# Editing a minibinder against a DUF317 domain-containing protein

The surface this binder covers is mostly a stretch of beta strands and their neighbouring loops, with acidic side chains set among aromatic and aliphatic ones. It belongs to a DUF317 domain-containing protein, and the 80-residue minibinder meets it with a long helix, two strands and a loop. All structures and binding effects here are computed predictions, not laboratory measurements.

Target: MDPIIDCESHDEQGWWSLSVQRAGDGWELEVGNRWGSETMPFAGPDEVREFARTLLDLPTEPAPYQYDWEFEDPGDPSGWPFPGGATLHLATEPQADHRPYFVFQSWSNTRLGPALGLEVVCDNVPVEELRTQARALLSSLPT

Starting binder: MSRAERRLLARMQLFGKRVARKAKKYFKKSGESELELPRLFQAGDEQILVHITVKLLEDGSVVVILEYEDKRLELEFDVD

Computed backbone of the complex, before any changes:
Amino acid sequence: MDPIIDCESHDEQGWWSLSVQRAGDGWELEVGNRWGSETMPFAGPDEVREFARTLLDLPTEPAPYQYDWEFEDPGDPSGWPFPGGATLHLATEPQADHRPYFVFQSWSNTRLGPALGLEVVCDNVPVEELRTQARALLSSLPT
Amino acid sequence: MSRAERRLLARMQLFGKRVARKAKKYFKKSGESELELPRLFQAGDEQILVHITVKLLEDGSVVVILEYEDKRLELEFDVD
């Protein structure tokens, strides 16, 4: 495993991790906490580039910010009632002086079990570390 | 309301809008107008089990009802 973005921390919501790494011919996002992890593929290098740029846009001073990344598995035949999927919500909270946070939400695509999924919450995004790693990620991508 | 409570409600609204959109697509194909699913939400250092009911109304709007502990949250979305 050779992640280029690889951040983890503990906060009042507990331990969390977020990484972007190569996966075969492509790239994947992995987000986890003590209850589990989920791995979601990027569609291609353009999507990875866009993700890295949104991380670089994270404000270093208090400011409004919001970005939503969404994945849905189009080929999941067990996706009743919905295909499996996930979102990453990255934003600043106005009522907390625009502190950066993220929420990752995935869901299982099974009718018979809980339509659970993983929820990973980070209340204190390590902005400078993520920005540094996002620059490295952009540099590693093919033109 | 505490920051933790505001954050939980915000995450429930975020999920509710997503599930409303997906459920409406499913309802159009299936002919059903209601479904139920459980979901775990993070609450501090714990997970709470939330019972979610999604209903398609006659006017085309979608209601998402979240019930957990002794609380009930009802959200309405006009989704495409």

Each candidate edits the working design, the best binder so far, and is compared with it.

1. Q: The binder's Ala10 has no steady contact, while its Tyr26 hydrogen-bonds to target Trp80 and rests against Trp80 and Pro81. Is the A10K, Y26A variant predicted to be the better binder?

A: Yes, predicted better, and both edits enter the working design. Lys10 grazes target His89 and Tyr101, and Ala26 still touches Trp80. The tyrosine's hydrogen bond seems dispensable, but neither edit can be credited alone.

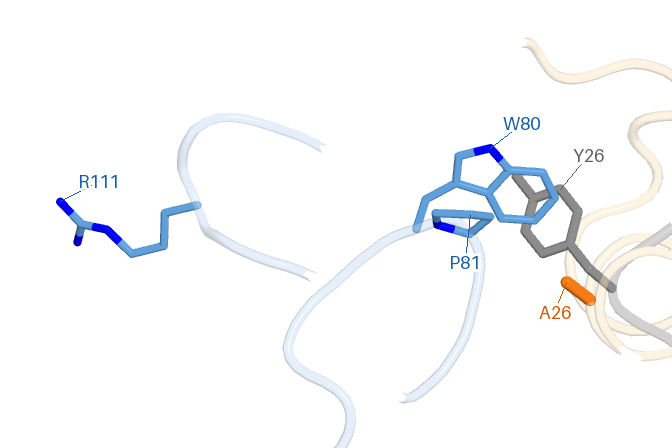
Y26A beside target Trp80, Pro81 and Arg111, with the old side chain gray, the new one orange and target residues blue. These views use one predicted model apiece and draw its polar contacts as dashes; the discussion ignores those that don't recur across predictions.

2. Q: The binder's Ala26 lies against target Trp80. Does A26H make for a better or a worse predicted binder?

A: Neither; it stays comparable, so alanine remains. Histidine touches target Pro81 instead, and binder Arg18 loses its packing against Glu70. A ring here seems merely to exchange one contact for another.

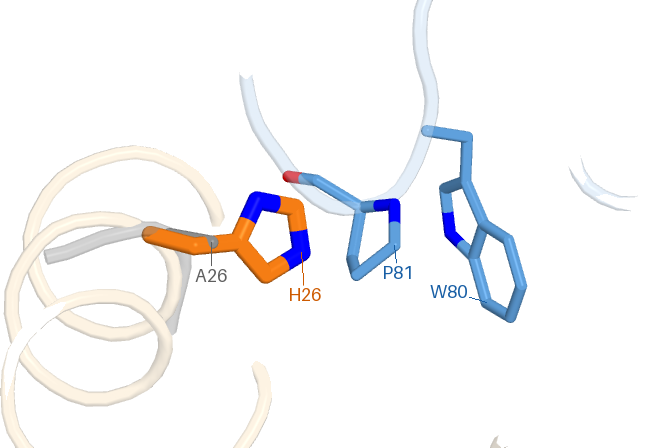
A26H with target Trp80 and Pro81.

3. Q: Binder Gln42, on the first strand, hydrogen-bonds to the backbone of target Gln13, nestles against Trp35 and Val121, and bonds to Glu119 through its own backbone. Is modelled binding worse or better with Q42E?

A: Worse. Glutamate keeps only the backbone bond. It has nearly glutamine's shape, but cannot donate a side-chain hydrogen bond and brings negative charge near target Glu119, which probably explains the loss.

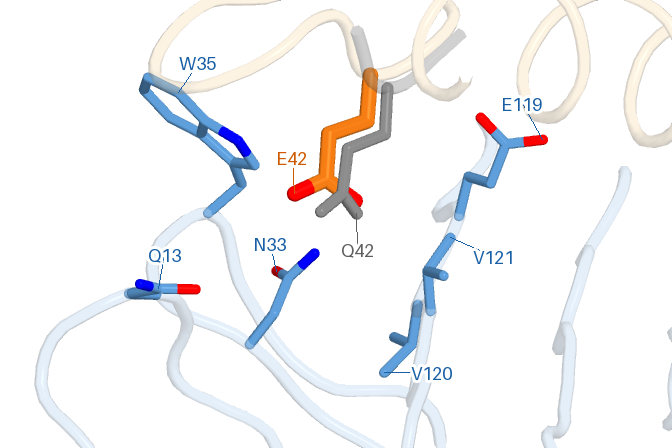
Q42E among target Gln13, Asn33, Trp35, Glu119 and Val121.

4. Q: The binder's Val19 sits on the helix against target Phe82. Is V19S worth pursuing for binding?

A: No, it is predicted to bind worse. Serine leaves Phe82 and only brushes target Trp107, while binder Arg6 lets go of Gln95. A small polar group is probably a poor substitute for valine's greasy surface beside these rings.

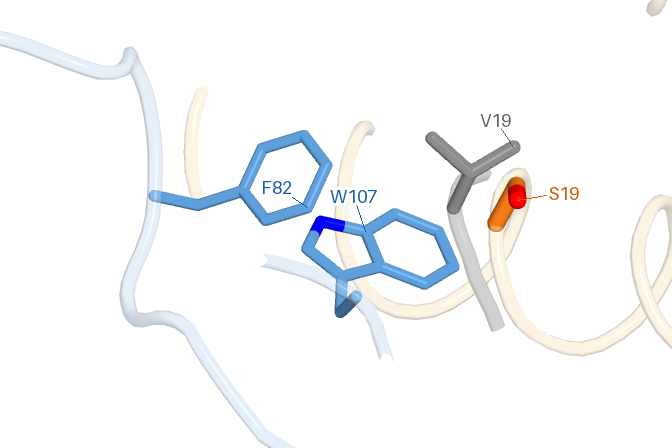
V19S with target Phe82 and Trp107.

5. Q: Binder Phe15 lies over target Gln105 and also hydrogen-bonds to it through the backbone. After F15S, how well is the binder expected to bind?

A: Far less well than before. The prediction cannot place the binder reliably, so there are no new contacts to read. The ring may fill space between helix and target, or support the binder's own fold, in a way serine cannot.

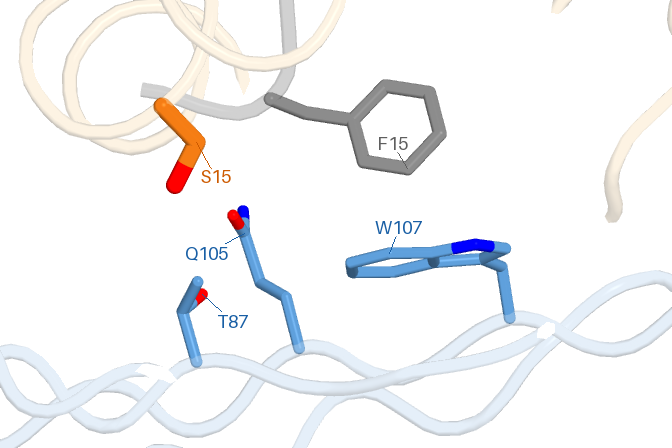
F15S laid onto the working design's pose, near target Thr87, Gln105 and Trp107.

6. Q: The binder's Arg7 forms salt bridges with target Glu93 and Asp123 and leans on Tyr101. What does R7L do to predicted affinity?

A: Raises it, and R7L joins the working design. Leucine keeps the Tyr101 contact, while binder Arg3 now settles against Arg99 and Asp123 and hydrogen-bonds to the latter's backbone. Compact hydrophobic packing may be worth more here than salt bridges, especially with other binder arginines available for Glu93.

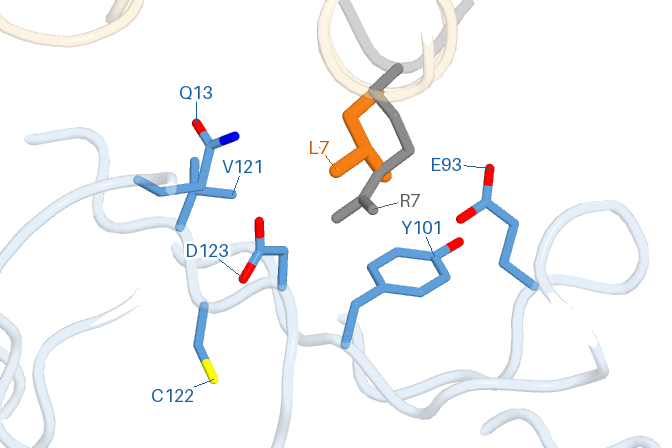
R7L among target Gln13, Glu93, Tyr101, Val121 and Asp123.

7. Q: Asp45, in a binder loop, hydrogen-bonds through its backbone to target Arg34. Is the D45I variant predicted to be the better binder?

A: No, predicted far worse. The bond disappears and isoleucine hardly reaches Arg34. Aspartate suits tight turns and complements arginine's charge, so a branched hydrophobic residue may disturb both the loop's shape and its attraction to the target.

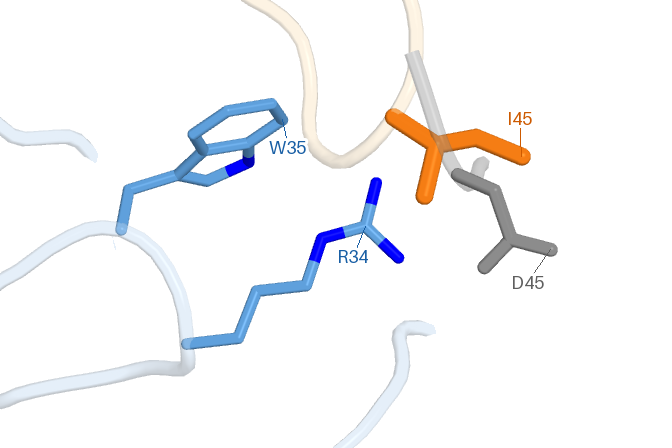
D45I beside target Arg34 and Trp35.

8. Q: Binder Arg11 lies across target Val103, Glu119 and Val121, forms a salt bridge with Glu119, and bonds to Gln105 through its backbone. Binder Pro38 touches target Pro114 and shares a backbone hydrogen bond with Ala115. Do R11S and P38D together give a better or a worse predicted binder?

A: A much worse one, with no dependable binding arrangement. Serine lacks arginine's reach and aspartate puts charge where proline packed, so either edit, or both, could be responsible.

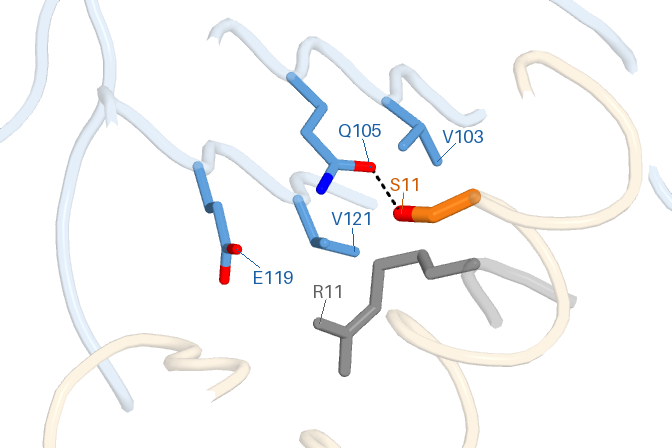
R11S with target Val103, Gln105, Glu119 and Val121.

9. Q: The binder's Arg11 spans target Val103 and Val121 and pairs with Glu119. Is modelled binding worse or better with R11L alone?

A: Far worse, and the model settles on no trustworthy complex. Leucine might seem a match for the valines, but it is branched and offers Glu119 no polar partner. The site may need a slender side chain with a polar end.

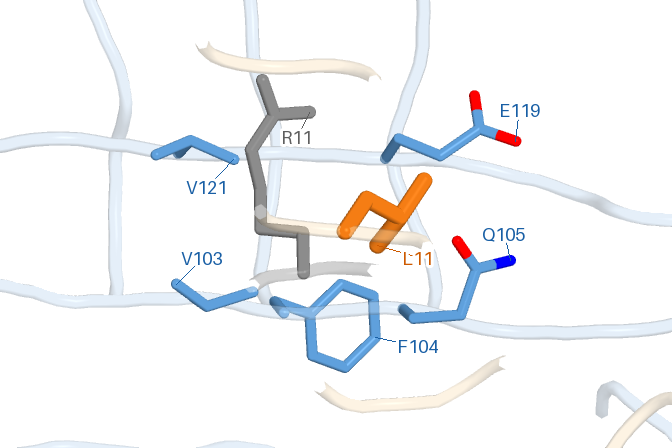
R11L near target Val103, Gln105, Glu119 and Val121.

10. Q: Binder Arg6 forms a salt bridge with target Glu93 and rests on Gln95, while binder Gly44 skims Gln13 and Trp35. Is the R6I, G44V variant worth pursuing for binding?

A: No, it is predicted to bind far worse. Ile6 keeps Gln95 but not the salt bridge, Val44 presses on Gln13, and the binder shifts position. Its Lys10 picks up Glu93 as Arg3 loses it. Lost charge or a crowded loop could be the cause, and the pair cannot be separated.

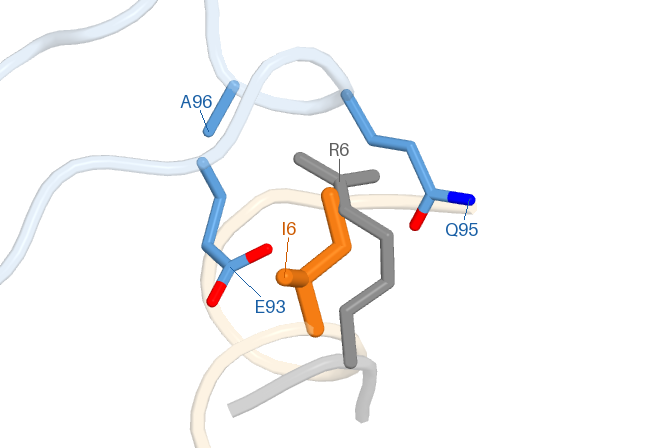
R6I with target Glu93, Gln95 and Ala96.

11. Q: The binder's Leu14 covers target His89 and Val103, and its Glu46 lightly touches Arg34 and Trp35. After L14E and E46K, how well is it expected to bind?

A: Much less well. Glu14 leaves Val103 and scarcely meets His89, while Lys46 stays as peripheral as the glutamate was. Replacing hydrophobic packing with charge is a plausible cause, though lysine near target Arg34 may also hurt.

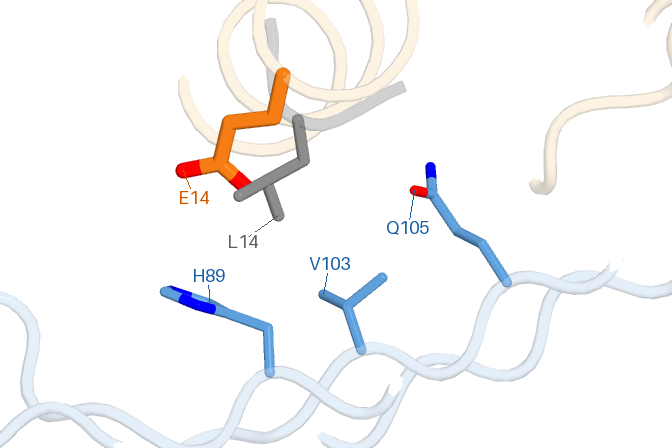
L14E beside target His89, Val103 and Gln105.

12. Q: Binder Arg11 runs over target Val103 and Val121, with its charged tip at Glu119. What does R11F do to predicted affinity?

A: Lowers it sharply, leaving the binder without a credible placement. Phenylalanine is large, but rigid and nonpolar. Taken with leucine, it suggests that hydrophobic bulk alone does not satisfy this site.

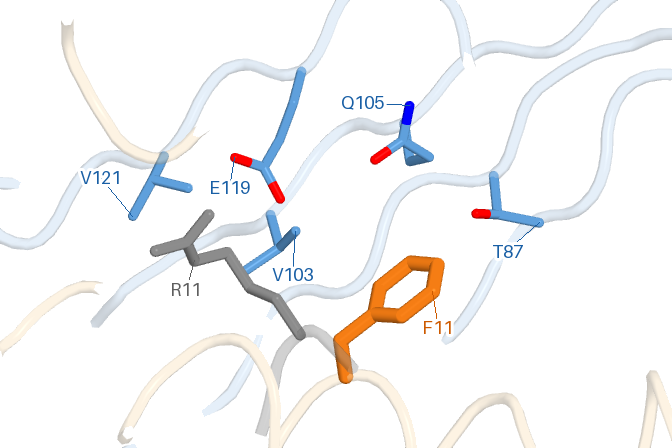
R11F among target Thr87, Val103, Gln105, Glu119 and Val121.

13. Q: The binder's Arg11 combines packing against target Val103, Glu119 and Val121 with a salt bridge to Glu119 and a backbone bond to Gln105. Is the R11Q variant predicted to be the better binder?

A: Yes, predicted better, and R11Q is carried forward. Glutamine keeps the packing and backbone bond without the salt bridge. Binder Leu7 gains target Gln13 and Val121, and Lys10 settles on Tyr101, although Gln42 loses its backbone bond to Glu119. Reach and polarity appear to matter more than charge, and the shorter side chain may let the helix sit more snugly.

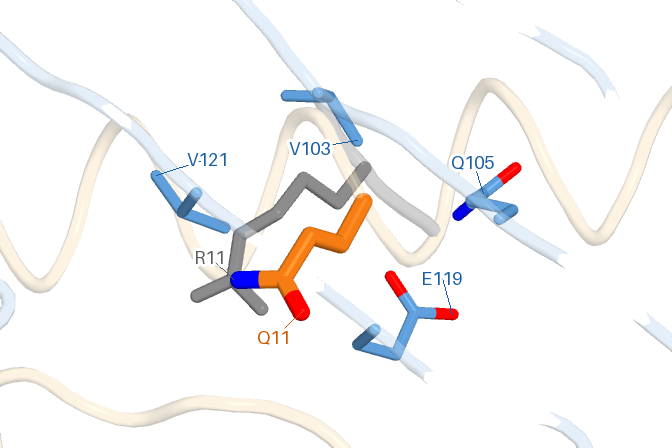
R11Q with target Val103, Gln105, Glu119 and Val121.

14. Q: Binder Leu7 now nestles among target Gln13, Tyr101, Val121 and Asp123. Does L7Y make for a better or a worse predicted binder?

A: A far worse one, whose position on the target is unresolved. This spot accommodates flexible arginine and favors leucine, so tyrosine's broad, stiff ring probably does not fit.

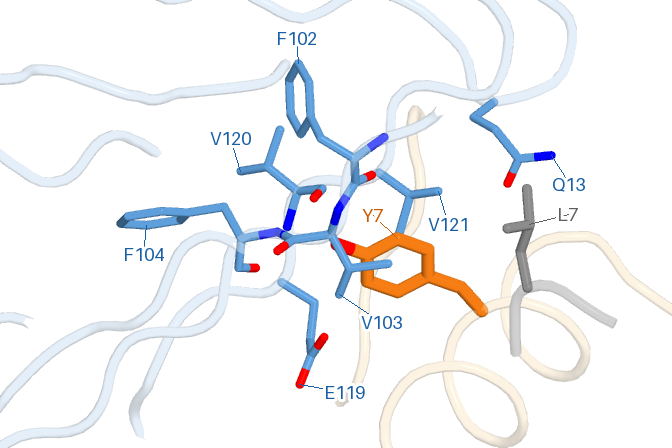
L7Y laid onto the working design's pose, near target Gln13, Val103, Glu119 and Val121.

15. Q: The binder's Arg39 hydrogen-bonds to the backbones of target Ser106, Pro114 and Leu118, lies along Gly117 and Glu119, and forms a salt bridge with Glu119. Is modelled binding worse or better with R39A?

A: Far worse. Alanine manages only a contact with target Leu116, and binder Lys22 loses its salt bridge to Glu70. Arginine can donate hydrogen bonds in several directions at once, which likely anchors this strand in a way a methyl group cannot.

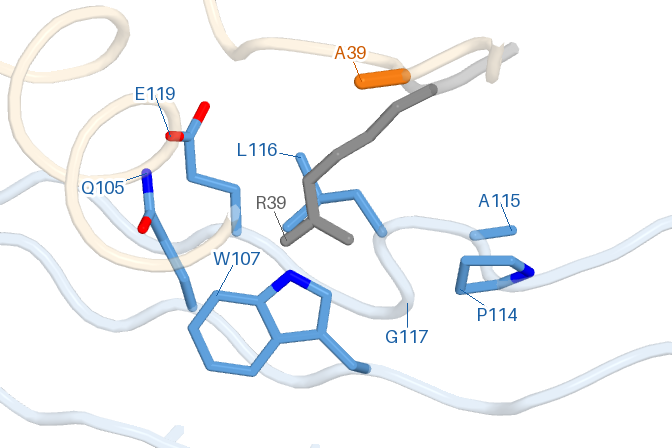
R39A near target Pro114, Leu116, Gly117 and Glu119.

16. Q: Binder Phe41, on the same strand, rests against target Glu119. Is F41R worth pursuing for binding?

A: No, it is predicted to bind far worse, and no convincing complex emerges. A positive charge near glutamate sounds attractive, and phenylalanine's modest contact does not explain so large a drop. The ring may help hold the binder's strand against its helix.

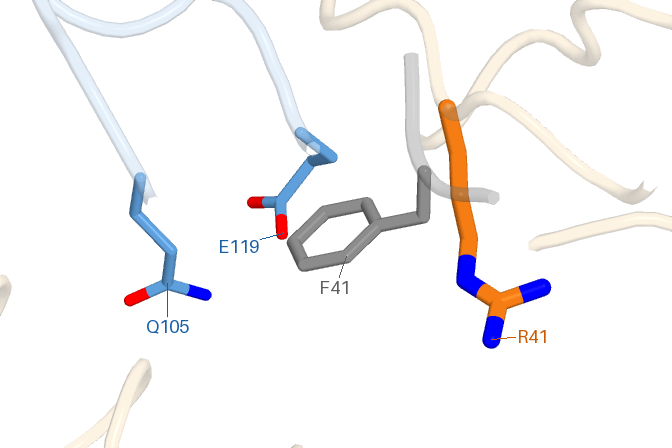
F41R laid onto the working design's pose, beside target Gln105 and Glu119.

17. Q: The binder's Gln11 fits against target Val103, Glu119 and Val121, with a backbone bond to Gln105. After Q11S, how well is the binder expected to bind?

A: Far less well. Serine keeps the backbone bond and even hydrogen-bonds to Glu119, but the packing is gone, and binder Leu7 loses Gln13. Polarity without enough length to cover the valines appears insufficient.

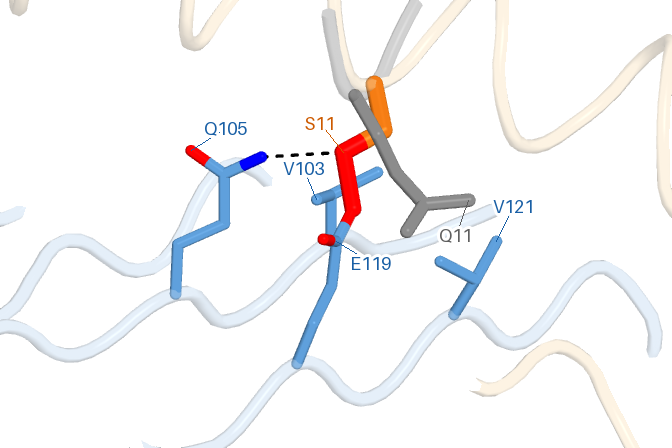
Q11S with target Val103, Gln105, Glu119 and Val121.

The best design overall is candidate 13, which carries R7L, A10K, R11Q and Y26A. It is predicted to bind far better than the starting binder, with a confidently modelled interface.

Final binder: MSRAERLLLKQMQLFGKRVARKAKKAFKKSGESELELPRLFQAGDEQILVHITVKLLEDGSVVVILEYEDKRLELEFDVD

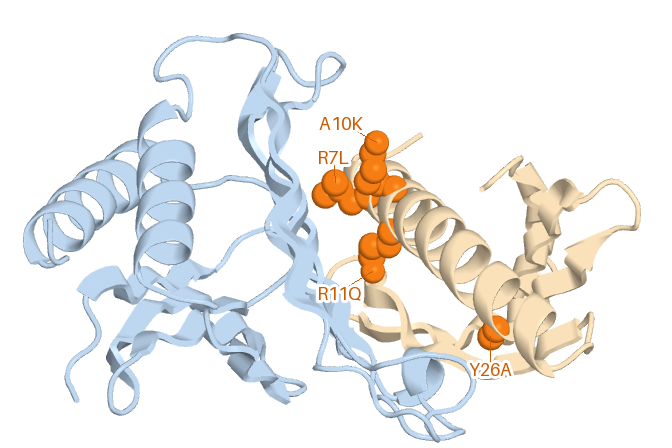
The final complex, with the target pale blue, the binder pale orange and side chains that differ from the start shown as orange spheres.

What does this target want from a binder? Along the binder's helix, the predictions favor leucine at 7, against target Tyr101 and Val121, and a slender, polar residue at 11, with glutamine ahead of arginine. They favor keeping Phe15 and Val19, and probably Leu14, though it was changed only in a pair. Binder Arg3 and Arg6 meet target Glu93, and Arg18, Arg21 and Lys22 meet Glu70, but none of these was tested alone. Position 26 accepts alanine or histidine.

On the binder's first strand and the loop after it, the predictions favor Arg39 for its bonds to the target backbone, an aromatic Phe41, a neutral Gln42 and Asp45. They argue against tyrosine at 7, short or purely hydrophobic residues at 11, serine at 15 or 19, alanine at 39, arginine at 41, glutamate at 42 and isoleucine at 45. Although the surface is acidic, the modelled gains at 7 and 11 both give up salt bridges, so side-chain fit deserves as much attention as charge.